Interviewer: Which surface of the target does this minibinder cover?

Designer: A patch of helix, strand edges and loops on a CDI immunity protein domain-containing protein from Pasteurellaceae, mixing acidic and hydrophobic side chains. None of these binders has been made or assayed; structures and binding effects alike are predictions.

Interviewer: The target sequence is: MYTQNSIPLYTAKGEDSRSPLNFFYGGTGGLDEPEFSIKSYFNIVYYEGDFLKAIYSVLVEKDGLCEEGADCYYPDMNSPFPEDHFEGVRFEIGGLCDPRYQIHVSEEICFMYFKKACERFLELHPEKEYAEFIYDILNNWEPSNMK

The starting binder, our first parent, is: RRRPRGRRRPPGELSAFSQALVAALRERMGDDAVDAFLARVRERLKDDPDPNSIATLLLFERLIRVEAAQQ

Predicted starting complex, target first:
Amino acid sequence: MYTQNSIPLYTAKGEDSRSPLNFFYGGTGGLDEPEFSIKSYFNIVYYEGDFLKAIYSVLVEKDGLCEEGADCYYPDMNSPFPEDHFEGVRFEIGGLCDPRYQIHVSEEICFMYFKKACERFLELHPEKEYAEFIYDILNNWEPSNMK
Amino acid sequence: RRRPRGRRRPPGELSAFSQALVAALRERMGDDAVDAFLARVRERLKDDPDPNSIATLLLFERLIRVEAAQQ
Repeated sequence: MYTQNSIPLYTAKGEDSRSPLNFFYGGTGGLDEPEFSIKSYFNIVYYEGDFLKAIYSVLVEKDGLCEEGADCYYPDMNSPFPEDHFEGVRFEIGGLCDPRYQIHVSEEICFMYFKKACERFLELHPEKEYAEFIYDILNNWEPSNMK
Repeated sequence: RRRPRGRRRPPGELSAFSQALVAALRERMGDDAVDAFLARVRERLKDDPDPNSIATLLLFERLIRVEAAQQ
């Protein structure tokens, strides 16, 4: 059983490319691409040491993790603010609700991207502790609309 | 608005990721160009309530453009 206080820690591996964008794709395709916010979110949370916390907060808690304008979170339909009333999962860079840096994806597509990022993480961090944590989450994942 | 909490830093204190972006920019553009750019970013964001989020985006934008120009 994992909680926020028991999530494994790691140190980001970033020196070999000299680019902080190397974790997910080895750089980015550009600001105009629909996946920019997703790629950037994973690069940021990985480099900050928060990647495993993001997995737990997004996939298990159905809450999200947001830091320094790298945001991934669920809608809050009970919020008084209309910008919180959306479908799917939001990835956002810059924190201004700017449609150029914001994308909404289904939970299933969100999970697909998290799986791809986890595969990349395990390439860099092959220790069994990380694999056990990651696969416990991935193998038991269900979307939030399951009862 | 309520968002899930993550790491937050005082305004103007760069995260590890943003520091890595700055380092990458210095390697590609040189220190004088980066210092001038950062001065413009600080001036643009001096009255913003969440300047660190926007600073990260502006650094991201700049690095992407510089890397594209070098390919």

Each mutant changes the parent, the best binder so far. What about Arg5 to Gln with Gly6 to Ala?

Designer: In the binder's opening loop, Arg5 grazes target Leu65 and Cys66, and Gly6 shares a backbone hydrogen bond with Cys66. Predicted binding is essentially unchanged, so the parent stays. Ala6 trades that bond for contact with target Glu67, perhaps an even exchange.

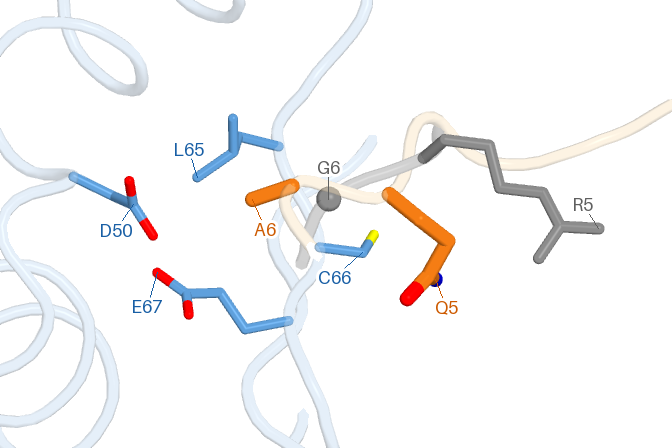
Arg5 to Gln and Gly6 to Ala near target Cys66 and Glu67, with old side chains gray, new ones orange and target residues blue. Only one of the repeated predictions is pictured each time, with dashes for its possible hydrogen bonds; only those that persist from model to model count as bonds in the text.

Interviewer: Pro4 to Leu with Ala16 to Ile?

Designer: Pro4 rests against target Asp63, Gly64, Cys66 and Tyr73; in helix 1, Ala16's backbone bonds to target Glu48. The calculation has no real preference, and neither change is kept. Leu4 finds target Leu65 and Cys66's backbone, while Ile16 preserves the Glu48 bond.

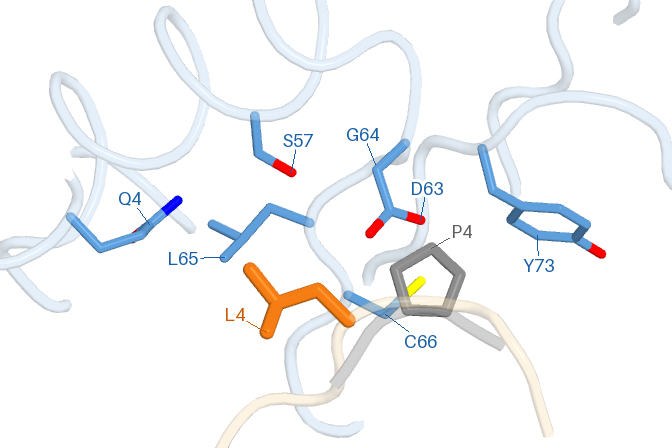
Pro4 to Leu beside target Leu65, Cys66 and Tyr73.

Interviewer: Phe60 to Gln?

Designer: Phe60, in helix 3, lies against target Leu21, Ser40 and Ile44. This mutant is a far better predicted binder and becomes the parent. Gln60 hydrogen-bonds to Ser40, suggesting that this hydroxyl prefers a polar partner to a ring. Binder Arg28 also gains a bond to target Arg18's backbone.

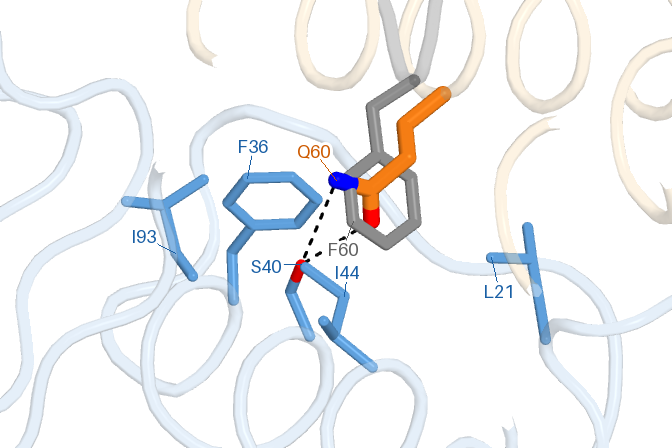
Phe60 to Gln among target Leu21, Ser40 and Ile44.

Interviewer: Leu57 to Val with Ile64 to Gln?

Designer: Along helix 3, Leu57 touches target Phe36 and Tyr101, and Ile64 target Leu21, Leu31 and Phe36. The calculation disfavors the pair. Gln64 bonds to target Thr28, but both positions leave Phe36, probably sacrificing hydrophobic packing.

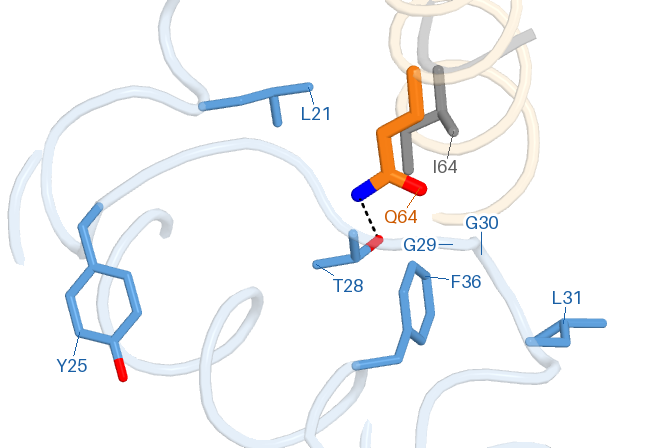
Ile64 to Gln near target Leu21, Thr28 and Phe36.

Interviewer: Ser15 to Ala with Phe17 to Leu?

Designer: Ser15 and the backbone of Phe17 bond to target Glu48, while the ring nestles among target Pro20, Leu21, Asn43, Ile44 and Tyr47. The result is a much poorer predicted binder, with no reliable placement. Losing the hydroxyl, the ring or both could be responsible.

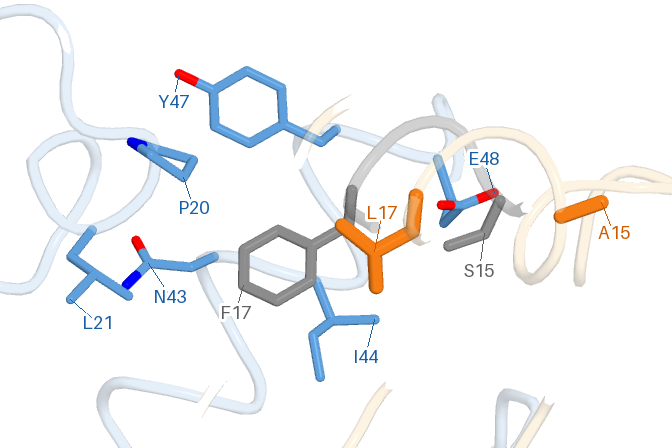
Ser15 to Ala and Phe17 to Leu, overlaid on the parent's pose near target Tyr47 and Glu48.

Interviewer: Arg7 to Pro with Gln60 to Lys?

Designer: Arg7 forms salt bridges with target Glu48 and Asp50, and Gln60 bonds to target Ser40. This is strongly disfavored, and the complex is uncertain. Lysine may put a charge in partly hydrophobic surroundings, though this pair cannot separate that from the lost bridges.

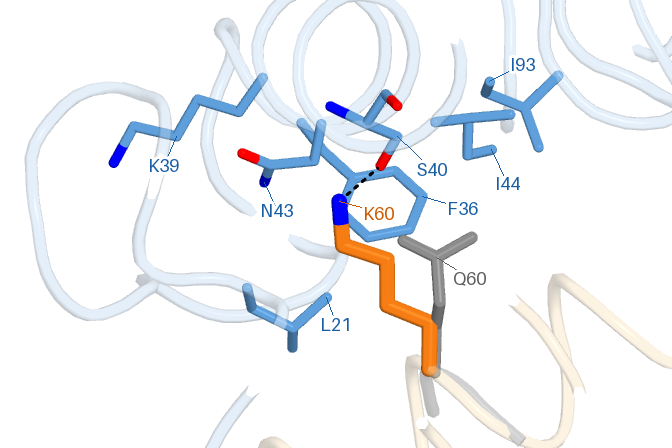
Gln60 to Lys near target Phe36, Lys39 and Ser40.

Interviewer: Arg9 to Phe with Glu67 to Tyr?

Designer: Arg9 pairs with target Glu48 and Glu68; binder Glu67, in helix 3, bonds to target Ser19. Predicted binding is far poorer. Phe9 touches Glu68 and Tyr67 meets target Leu21, but such packing apparently cannot replace the polar links.

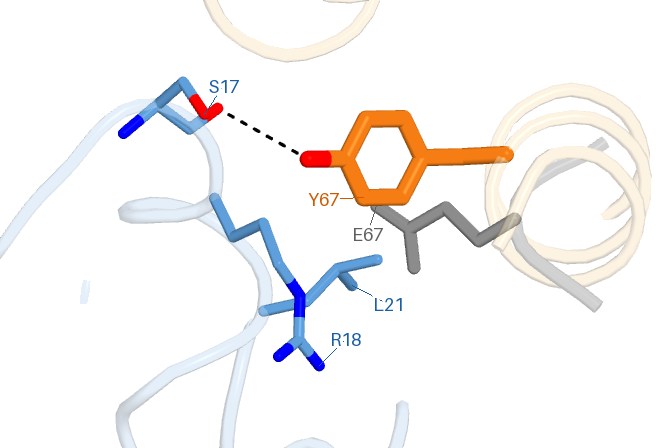
Glu67 to Tyr near target Arg18 and Leu21, with the parent overlaid on the new pose.

Interviewer: Ala20 to Leu with Arg28 to Met?

Designer: In helix 1, Ala20 sits against target Pro20, and Arg28 holds target Arg18's backbone. The calculation heavily disfavors this mutant and cannot place it reliably. Leucine may crowd a tight spot, and methionine's side chain cannot donate a hydrogen bond.

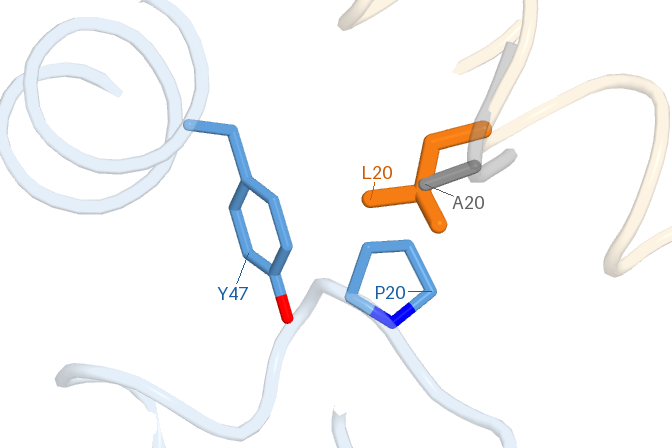
Ala20 to Leu, overlaid on the parent's pose beside target Pro20 and Tyr47.

Interviewer: Ser15 to Val with Gln71 to Leu?

Designer: Ser15 bonds to target Glu48, while terminal Gln71 has no lasting partner. This is a much poorer predicted binder, without a dependable pose. The lost hydroxyl is the likelier cause, consistent with the Ala15 mutant.

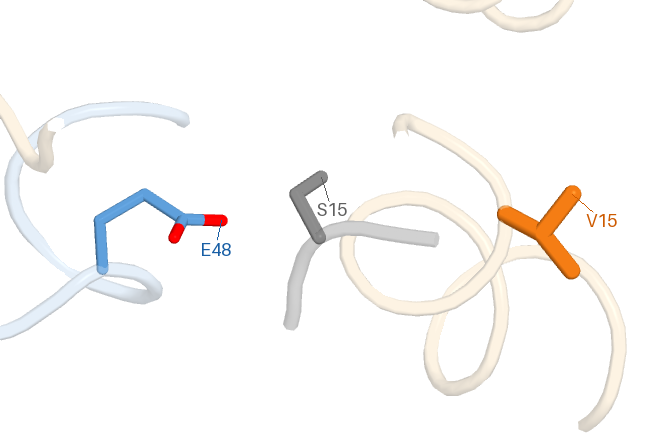
Ser15 to Val, overlaid on the parent's pose beside target Glu48.

Interviewer: Arg7 to Pro with Ser18 to Ala?

Designer: Arg7 bridges to target Glu48 and Asp50; Ser18, in helix 1, makes no consistent contact. The calculation favors this mutant, making it the parent. Pro7 only brushes target Glu68, Ala18 stays clear, and binder Arg2 gains a bond to target Tyr73. These contacts explain little, though alanine may steady the helix. Since proline is tolerated here, Lys60 looks like the earlier problem.

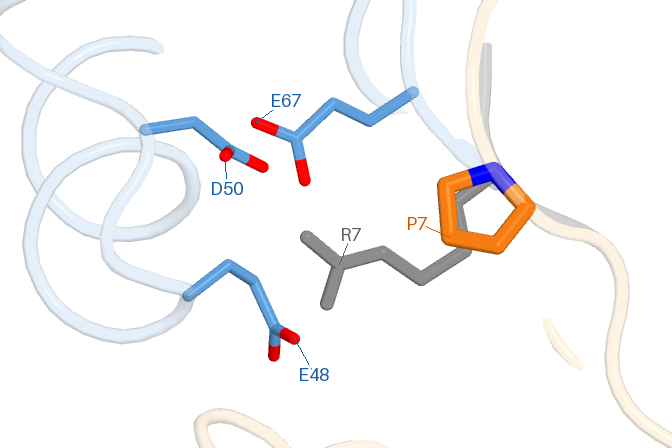
Arg7 to Pro near target Glu48 and Asp50.

Interviewer: Ile54 to Val with Glu67 to Ala?

Designer: In helix 3, Ile54 skims target Gly94 and Leu96, and Glu67 bonds to target Ser19. The mutant is a better predicted binder, and both changes carry forward. Neither new side chain adds contacts, so the reason is unclear. Elsewhere, binder Arg5 replaces Arg2 at target Tyr73 and forms a salt bridge with target Asp84.

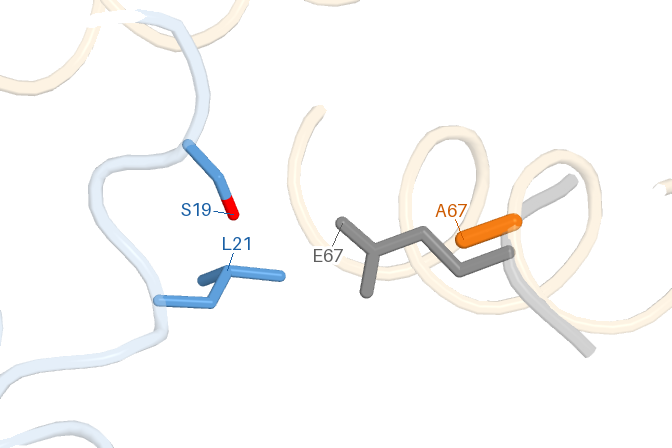
Glu67 to Ala near target Ser19 and Leu21.

Interviewer: Ala20 to Leu with Asp50 to Leu?

Designer: Ala20 meets target Pro20 and Tyr47; binder Asp50, in a loop, grazes target Gly95. The pair is strongly disfavored. The binder sits differently, with Leu50 free and Leu20 against target Leu21, Thr28, Phe36 and Ser40. Both Leu20 mutants suggest that the original site lacks room.

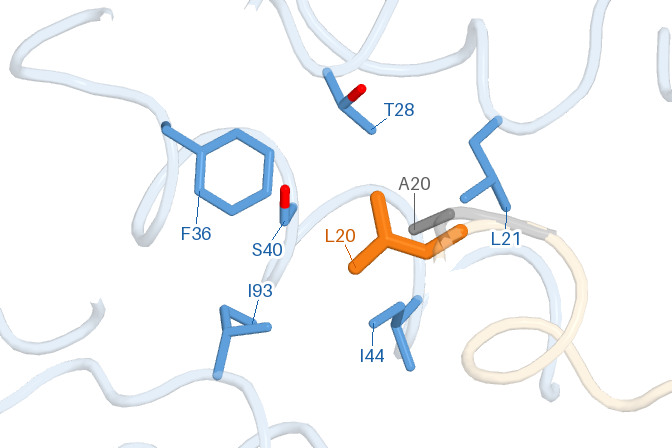
Ala20 to Leu near target Phe36 and Ser40, with the parent overlaid on the new pose.

Interviewer: Ala16 to Gly with Phe17 to His?

Designer: Both backbones bond to target Glu48, and Phe17 fills the patch around target Pro20, Ile44 and Tyr47. Predicted binding is much poorer, with no trustworthy arrangement. Glycine may loosen the helix, and histidine is probably too small or polar.

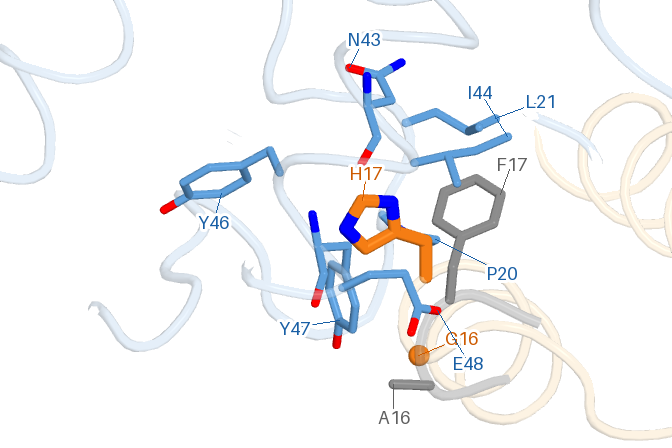
Ala16 to Gly and Phe17 to His, overlaid on the parent's pose near target Ile44, Tyr47 and Glu48.

Interviewer: Pro7 to Arg with Gln60 to Phe?

Designer: Pro7 lightly touches target Cys66 and Glu68; Gln60 contacts target Leu21 and bonds to Ser40. The calculation strongly disfavors restoring the starting residues. The binder shifts, and Arg7 bridges to target Asp50 and Glu67, but the Ser40 bond disappears. That fits the earlier preference for glutamine.

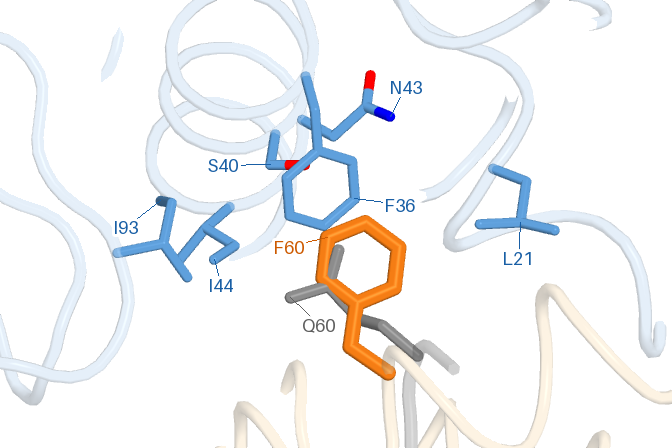
Gln60 to Phe among target Leu21, Ser40 and Ile44.

Interviewer: Arg2 to Gln with Arg5 to Gln?

Designer: Arg2 brushes target Leu96; Arg5 lies on target Cys66, Asp71 and Tyr73 and pairs with Asp84. This gives a poorer predicted binder. The pose shifts and neither glutamine holds a contact, so Arg5's lost interactions plausibly matter more.

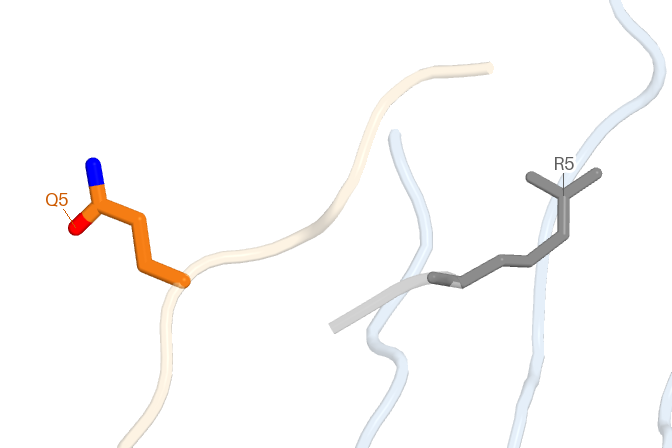
Arg5 to Gln, with the parent overlaid on the new pose.

Interviewer: Phe17 to His with Asp50 to Ile?

Designer: Phe17 occupies its patch by target Ile44 and Tyr47, and binder Asp50 just reaches target Gly95. The mutant is heavily disfavored and has no convincing placement. As with the other replacements at 17, losing the large hydrophobic ring is the likely cause.

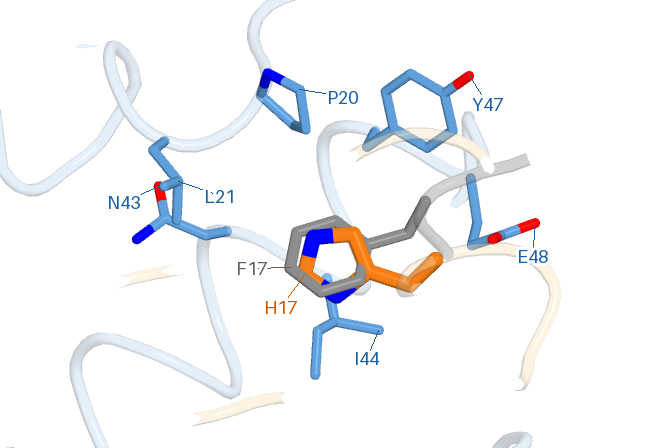
Phe17 to His near target Pro20, Ile44 and Tyr47.

Interviewer: Which design comes out best?

Designer: The one carrying Pro7, Ala18, Val54, Gln60 and Ala67, a far better predicted binder than the start, with a confidently modelled interface: RRRPRGPRRPPGELSAFAQALVAALRERMGDDAVDAFLARVRERLKDDPDPNSVATLLLQERLIRVAAAQQ

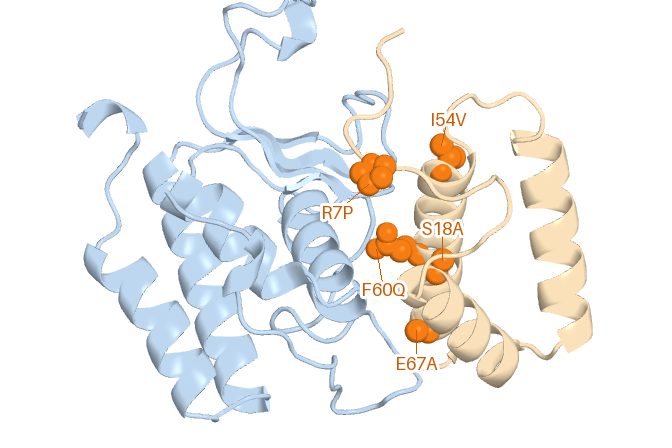
The final complex, with target pale blue, binder pale orange and changed side chains as orange spheres.

Interviewer: What does this target want from a binder?

Designer: The predictions favor glutamine over phenylalanine at binder position 60, facing target Ser40; that is the only change assessed alone. The paired changes suggest keeping Phe17 against target Pro20, Ile44 and Tyr47, a small Ala20 beside it, and Ser15's hydroxyl for target Glu48. They also support hydrophobic Leu57 and Ile64, and arginines at 5 and 9 facing target acids, although Arg7's salt bridges appear dispensable. The calculation disfavors mutants with leucine or histidine at 17, leucine at 20, no hydroxyl at 15, or lysine at 60.